Engineer: The target is an L7Ae/L30e/S12e/Gadd45 family ribosomal protein from Traorella massiliensis.

Target sequence: MDRIYSLIGLAMRARKVVSGEELLEAIRKRRVSLVIVSEDASENTKKRYSDKCSFYGVDLIMIDSSVKLNQAIGKTNRMAVGICDEGLKKSIMKCWKG

Starting nanobody, numbered sequentially along the chain: QVQLVESGGGLVQAGGSLKVSCAASGRTFSSLSVAWFRQAPGKEREFVSGITWSGITYYADSVKGRFTISRDNTKNTVSLQMDSLKPEDTAVYYCAALRGGLSTATLLKWMQYWGQGTQVTVSS

Structure prediction before any mutation:
């Protein structure tokens, strides 16, 4: 199992994940420390999150599978999530870097 | 895996221009954000300019107005046009890339891929 998705799942169980309709507002209000977008999302979706994160100064990384992302957080049709914890952000980014 | 190769470095007179290019190999170039860093002898590597996968550009204050970054997704290249060069611009120039945005202040720490560098020397 890919470790990054395990860390995202841990963040979800710790109630440190925002997704769905609330995510863009959480970015605007700087209530998330990291946004994770799936590379398999549409170009428009990736651009929307990337542009919002750039504007509000929120770090953004890409991961490879929305299927694995949704499995990790127990959802469907989520192309992006926000991480609301600096410690979990750092762990996820360390794993993501490789 | 992504491989980055810089080219276009060389010797130029102060006030002159030079273009450095970064060629990427890999299927996911369109999802890469790319930045140029430079390192002068005895100094730390510093951010110069960056361009996100979606085309948003960033410049260090010391190069704003003189350097222009661009990308060509059909050739899988990012280029840095350097005009009005000063001796202080002398450094090894590195391209680096990551699969994400460029909005973090610690981009150097989080770069996933690095080129080997190209020397730019500006004589007075």
């Amino acid at each position: 199992m890919d470790r990054i998705y395990s860390l995202i799942g841990l963040a979800m169980r710790a109630r440190k994940v925002v997704s769905g309709e609330e995510l863009l507002e959480a970015i605007r209000k700087r209530r998330v420390s990291l946004v994770i977008v799936s590379e398999d999302a549409s170009e428009n979706t990736k651009k929307r999150y990337s542009d919002k994160c750039s504007f509000y100064g929120v770090d953004l990384i890409m991961i490879d599978s929305s299927v694995k992302l949704n499995q990790a957080i127990g959802k469907t049709n989520r192309m992006a999530v926000g991480i609301c914890d600096e410690g979990l952000k750092k762990s996820i980014m360390k794993c993501w870097k490789g | 895996q992504v491989q980055l190769v810089e080219s276009g470095g060389g010797l130029v007179q102060a006030g002159g221009s030079l273009k450095v290019s970064c060629a990427a190999s890999g299927r996911t170039f369109s999802s890469l954000s790319v930045a140029w860093f430079r390192q002068a002898p005895g100094k730390e590597r510093e951010f110069v300019s960056g361009i996100t996968w979606s085309g948003i550009t960033y410049y260090a204050d010391s190069v704003k107005g003189r350097f222009t970054i661009s990308r060509d997704n059909t050739k899988n290249t990012v280029s840095l046009q350097m005009d009005s060069l000063k001796p202080e611009d002398t450094a090894v120039y590195y391209c680096a890339a990551l699969r994400g945005g460029l909005s973090t202040a610690t981009l150097l720490k989080w770069m996933q891929y690095w080129g080997q560098g190209t020397q730019v020397t500006v004589s007075s």

Analyst: All effects on binding are estimated from computed structures, and none has been tested experimentally.

Engineer: What does L98W do in the binder's CDR3?

Analyst: This mutant is predicted to bind more weakly. Leu98 rests against the target's helical Trp96, as does the new tryptophan, but binder Gln112 loses its packing against target Lys97. The larger ring may disturb its neighbors without reaching a new partner.

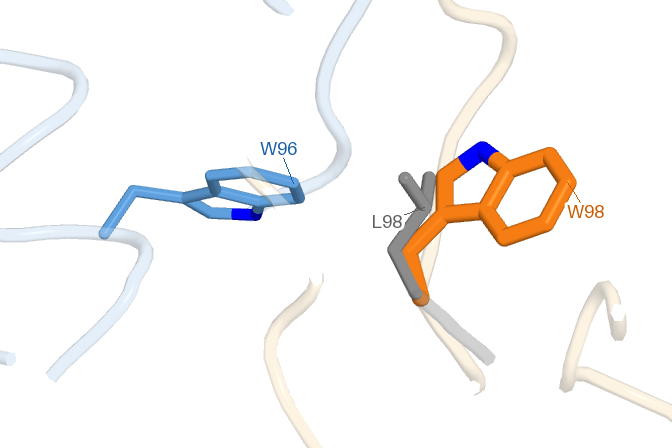
L98W beside target Trp96, with the old side chain gray, the new one orange and target residues blue. In every panel, a dashed line is a polar contact in that particular model; the description keeps to bonds found in a majority of the models.

Engineer: And R99Q, next along CDR3?

Analyst: It is predicted to bind far more weakly. Arg99 forms a salt bridge with the target's loop residue Glu39 and a backbone-to-backbone hydrogen bond with its strand residue Met62. Glutamine lacks the charge, but the mutant cannot be placed reliably on the target, so the cause is uncertain.

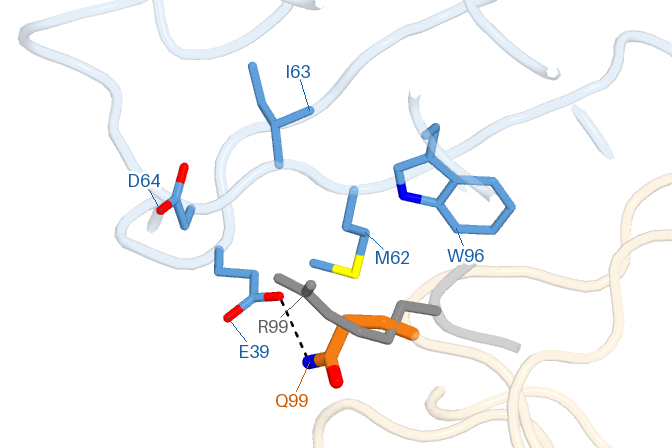
R99Q with target Glu39, Met62, Asp64 and Trp96.

Engineer: How does W110Q fare, further along that loop?

Analyst: The mutant is predicted to bind more weakly. Trp110 lies against Met93, Lys94 and Lys97 on a target helix, while glutamine only grazes Met93, Trp96 and Lys97. Binder Lys109 also loses its backbone hydrogen bond to Lys97. New contacts from CDR1 and CDR2 apparently cannot replace a broad ring covering methionine and the nonpolar stems of lysines.

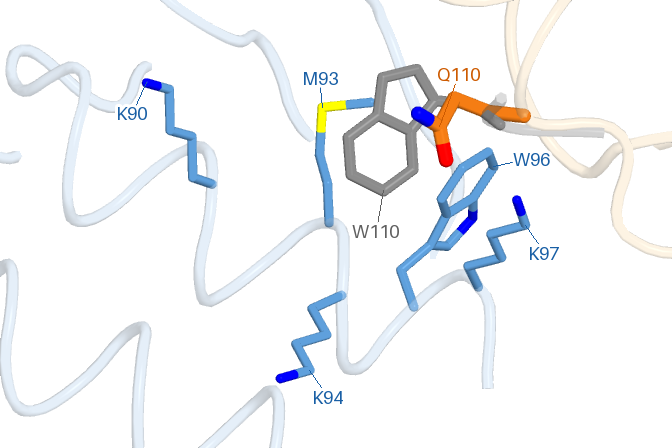
W110Q with target Met93, Lys94, Trp96 and Lys97.

Engineer: What about W53F in CDR2?

Analyst: It is predicted to bind more tightly and becomes the current lead. Trp53 contacts the target's Lys46, Lys47, Ser50 and Met62 and hydrogen-bonds to Ser50. Phenylalanine gives up that bond and Lys47 but reaches Leu60, while binder Arg99 gains a backbone hydrogen bond to target Trp96. The smaller ring may fit better between the helix and the hydrophobic strand residues.

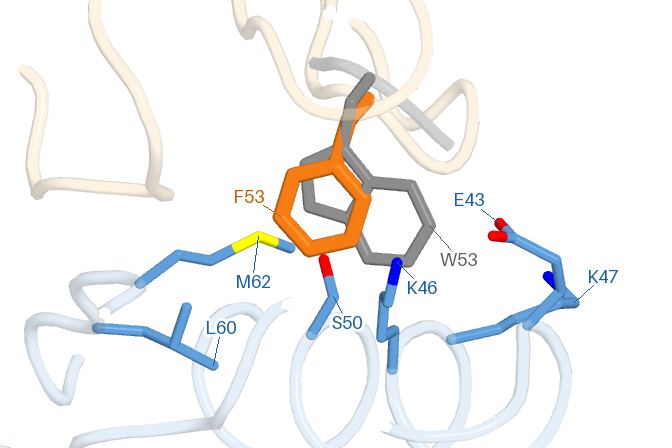
W53F with target Lys46, Lys47, Ser50, Leu60 and Met62.

Engineer: With Phe53 in place, what does R99L do?

Analyst: Weaker binding is predicted. Leucine keeps the backbone pairing with target Met62 but loses both the Glu39 salt bridge and the hydrogen bond to Trp96. Either loss could contribute.

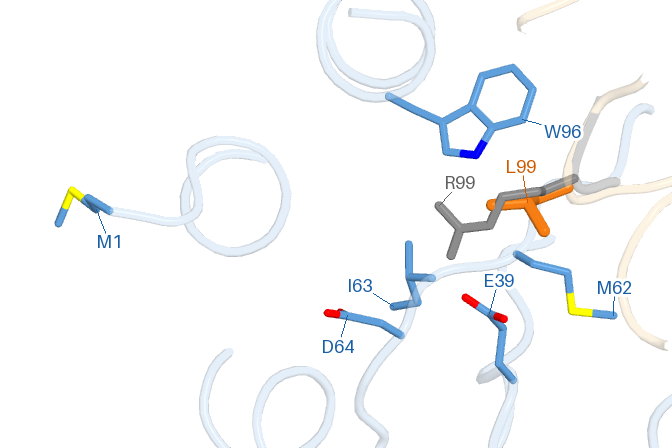
R99L with target Glu39, Met62 and Trp96.

Engineer: And T106S in CDR3?

Analyst: Predicted binding is about the same, so the current lead stays. Thr106 only brushes the target's Asp59, and serine has no consistent partner. The threonine's methyl group seems to contribute little.

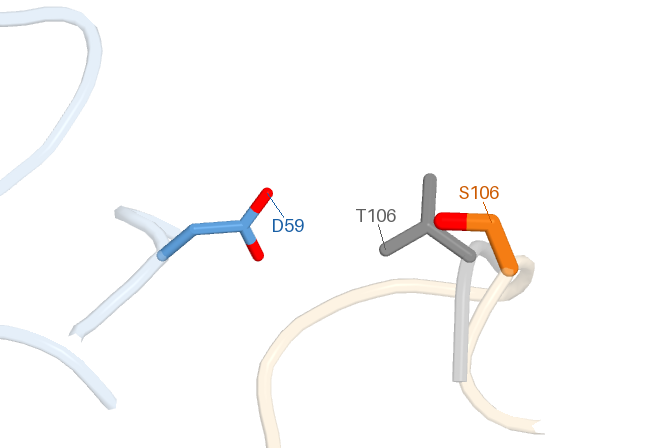
T106S near target Asp59.

Engineer: What comes of G101S, also in CDR3?

Analyst: This mutant is predicted to bind more tightly, and the current lead now carries W53F/G101S. Glycine and serine both pair their backbone with Leu60 on the target's strand, so the contacts do not explain the gain. Serine is less flexible and might steady the loop in its bound shape.

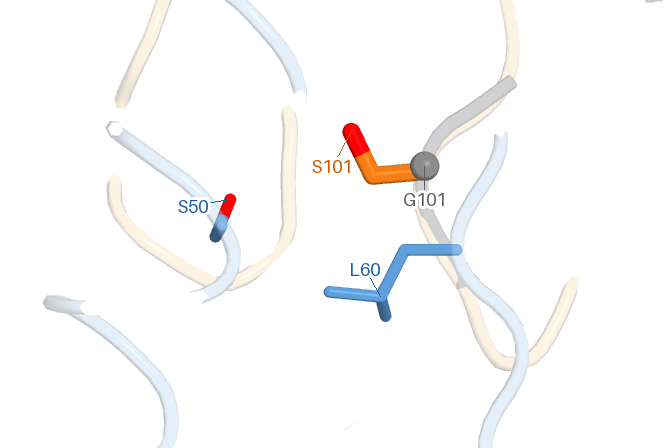
G101S with target Ser50 and Leu60.

Engineer: What if that position takes S101R?

Analyst: It is predicted to bind much more weakly. Arginine contacts target Ser54 and hydrogen-bonds to the backbone of Val58, but the pairing with Leu60 disappears, as does binder Arg99's bond to target Trp96. Accommodating such a long side chain probably shifts CDR3 away from the strand.

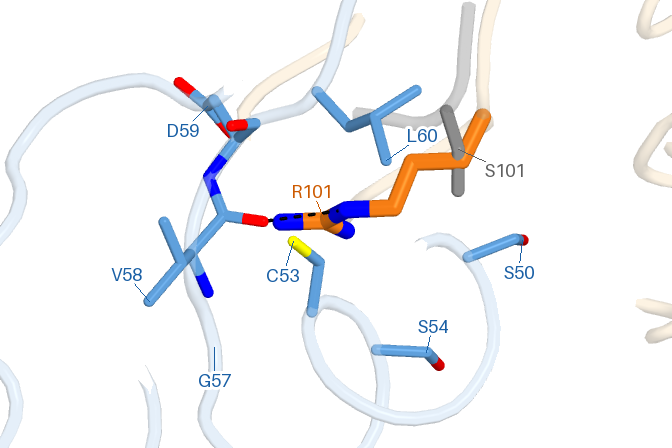
S101R with target Ser54, Val58 and Leu60.

Engineer: How does R99Y compare with the current lead?

Analyst: It is predicted to bind about as tightly, and Arg99 stays. Tyrosine loses the salt bridge to target Glu39 but preserves the backbone bonds to Met62 and Trp96, so the charge appears dispensable. Since leucine loses the Trp96 bond and glutamine yields no dependable complex, what matters may be a large side chain that keeps the backbone in position.

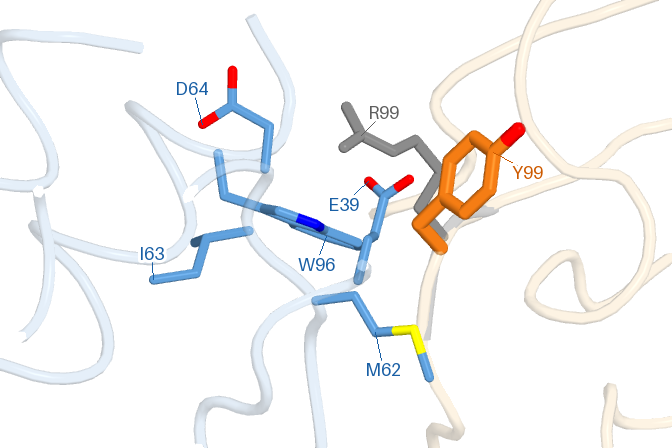
R99Y with target Glu39, Met62 and Trp96.

Engineer: What happens with L102Y in CDR3?

Analyst: Far weaker binding is predicted. Leu102 nestles against the target's Asp59 and Met93, whereas tyrosine just skims Asp59. Binder Ser101 picks up contacts with target Ser50 and Leu60, but binder Arg99 loses its bond to Trp96. The rigid ring probably cannot occupy leucine's space.

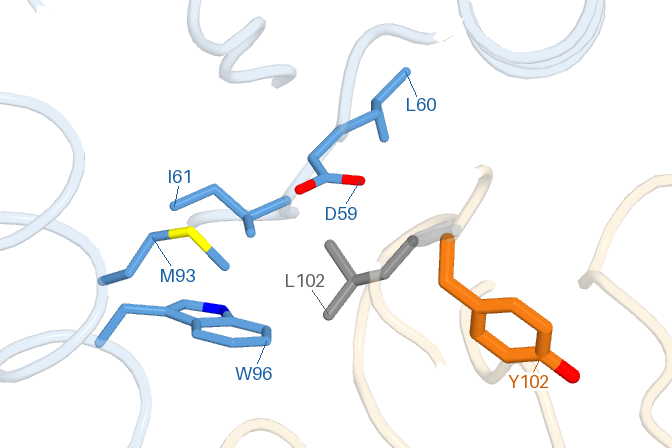
L102Y with target Asp59, Leu60, Met93 and Trp96.

Engineer: And L102W?

Analyst: That mutant is predicted to bind more weakly. Tryptophan loses target Met93 and makes only glancing contact with Ser54 and Asp59. Binder Ser103 gains contact with target Gly57 and a hydrogen bond to Asp59, but the binder's Arg99 loses its bond to Trp96 and its Trp110 leaves Lys97. This suggests a loop rearranging around a ring that fits poorly.

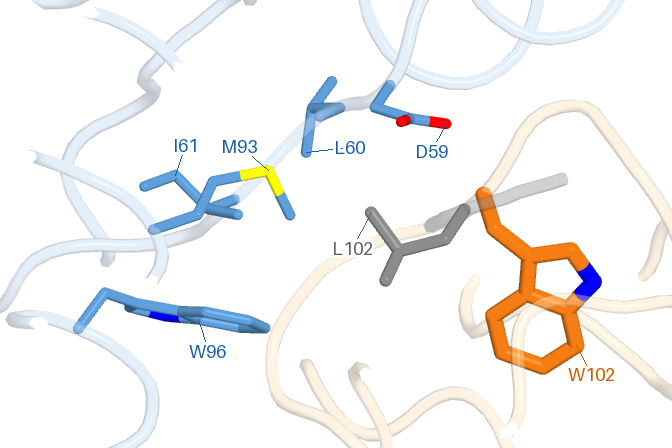
L102W with target Asp59, Met93 and Trp96.

Engineer: What does S31N do in CDR1?

Analyst: Tighter binding is predicted, making S31N/W53F/G101S the current lead. Ser31 touches the target's Glu39. Asparagine keeps that contact, reaches Met62 and hydrogen-bonds to Lys46. Its longer side chain likely helps by bringing an amide oxygen within reach of the lysine's amino group.

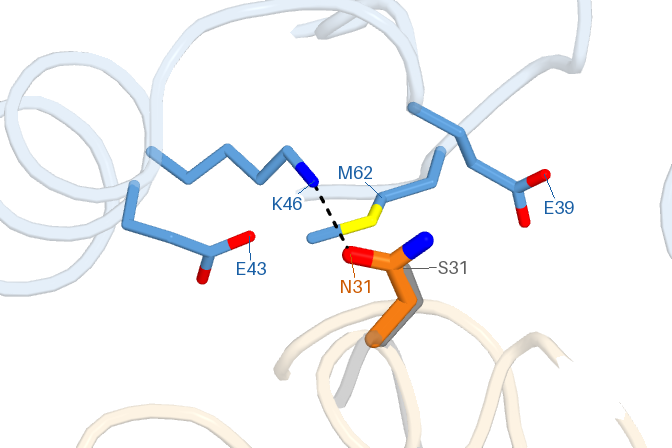
S31N with target Glu39, Lys46 and Met62.

Engineer: Back in CDR3, how does W110Y do?

Analyst: It is predicted to bind more weakly. Tyrosine retains target Met93 but loses tryptophan's contacts with Lys94 and Lys97. Binder Gln112 also stops packing against Lys97, and binder Arg99 loses its bond to Trp96. Taken with the glutamine mutant, this suggests the helix needs the full breadth of tryptophan's fused rings.

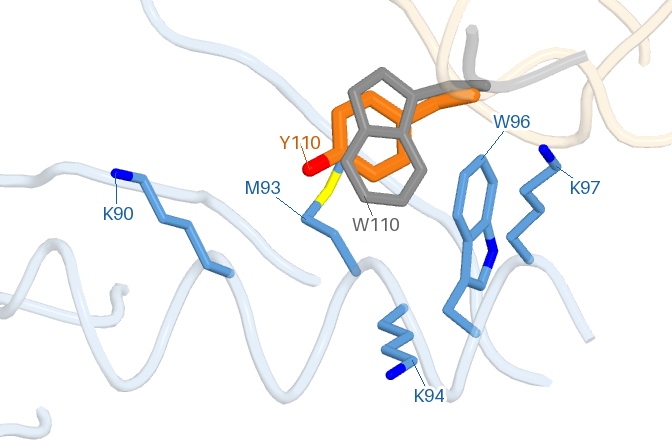
W110Y with target Met93, Lys94, Trp96 and Lys97.

Engineer: What about L102F?

Analyst: The mutant is predicted to bind more weakly. In the current lead, Leu102 contacts target Asp59, Met93 and Trp96. Phenylalanine leaves them all and only grazes Ser54, while binder Arg99 again loses its bond to Trp96. Every aromatic tried here gives up Met93, so leucine's compact, branched shape seems to matter beyond its hydrophobicity.

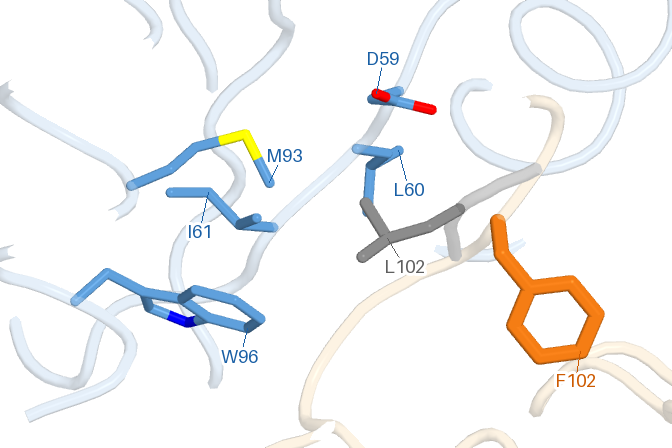
L102F with target Asp59, Met93 and Trp96.

Engineer: How does G100P turn out, in the same loop?

Analyst: It is predicted to bind far more weakly. Gly100 lightly touches the target's Leu60, Ile61 and Met62, between the binder positions that pair with this strand. The mutant has no reliable bound arrangement, so any explanation is tentative, but proline's ring may forbid the backbone shape that pairing requires.

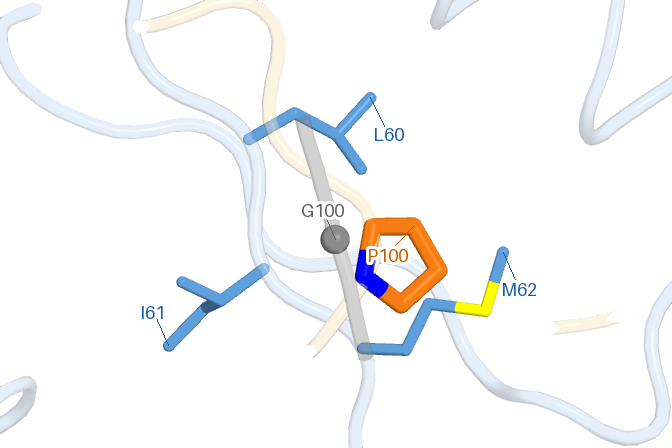
G100P laid onto the current lead's pose, with target Leu60, Ile61 and Met62.

Engineer: And M111V, also in CDR3?

Analyst: Much weaker binding is predicted, and the placement on the target becomes uncertain. Met111 makes only faint contact with target Lys97, which does not explain so large an effect. It may instead support the loop's shape between binder Trp110 and Gln112 in a way that short, branched valine cannot.

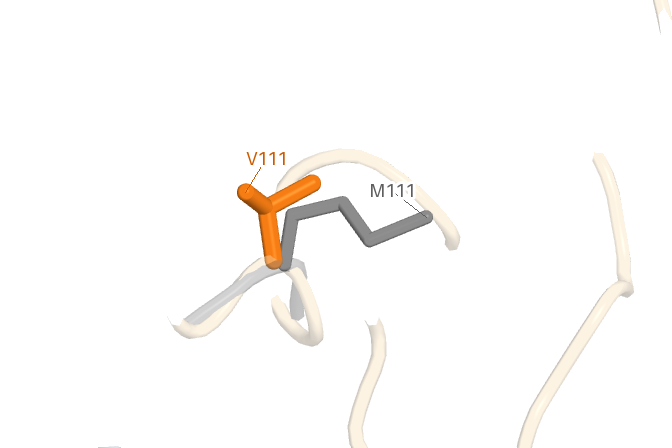
M111V laid onto the current lead's pose, with no target residue close enough to be drawn.

Engineer: What does the CDR3 swap K109G do?

Analyst: Predicted binding is essentially unchanged, and the current lead keeps Lys109. Its hydrogen bond to target Lys97 comes from the backbone, and glycine makes the same bond, so the side chain appears to add little.

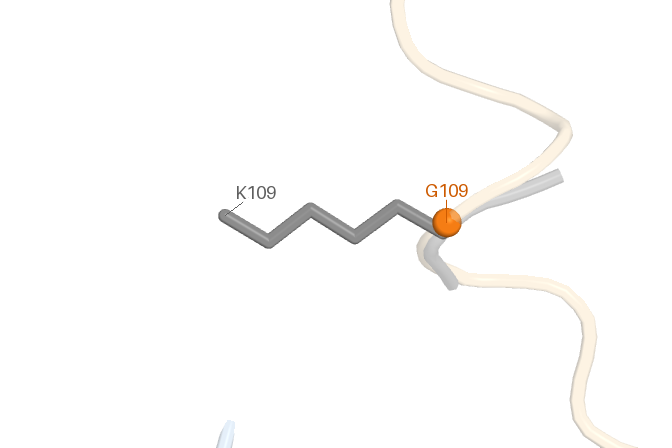
K109G, with no target residue close enough to be drawn.

Engineer: Which design is best overall?

Analyst: The S31N/W53F/G101S mutant. It is predicted to bind far more tightly than the starting nanobody, and its interface is modeled with confidence.

Its sequence is: QVQLVESGGGLVQAGGSLKVSCAASGRTFSNLSVAWFRQAPGKEREFVSGITFSGITYYADSVKGRFTISRDNTKNTVSLQMDSLKPEDTAVYYCAALRGSLSTATLLKWMQYWGQGTQVTVSS

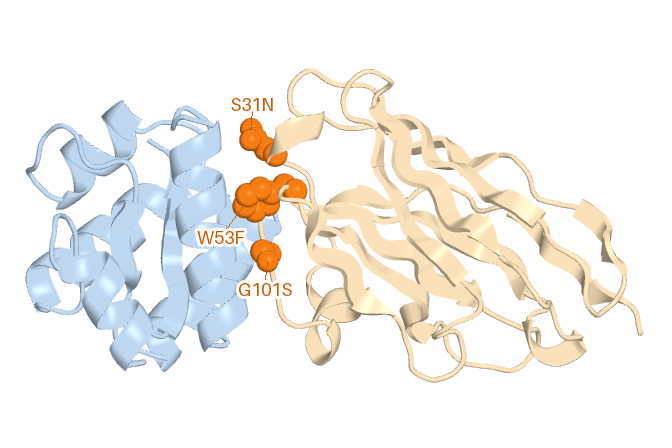
The whole final complex, with the target pale blue, the binder pale orange and the side chains that differ from the start as orange spheres.

Engineer: So what does this target want from a binder?

Analyst: The predictions favor a CDR3 that pairs its backbone with the target's strand at Leu60 and Met62. That goes with arginine or tyrosine at binder position 99, glycine at 100 and a small serine at 101. Against the target's helix from Met93 to Lys97, they favor the binder's Leu98, Leu102 and broad Trp110, with Gln112 hydrogen-bonding to the backbone of Trp96 and Met111 retained beside them.

From the other loops, they favor a compact aromatic, Phe53, against target Lys46, Ser50, Leu60 and Met62, and a polar Asn31 that reaches Lys46. Binder positions 106 and 109 tolerate the smaller residues tried.

In the binder, the predictions argue against tryptophan at 98, glutamine or leucine at 99, proline at 100, arginine at 101, aromatics at 102, smaller side chains at 110 and valine at 111. New contacts elsewhere do not appear to repay a lost strand pairing or poorer coverage of the Met93 helix.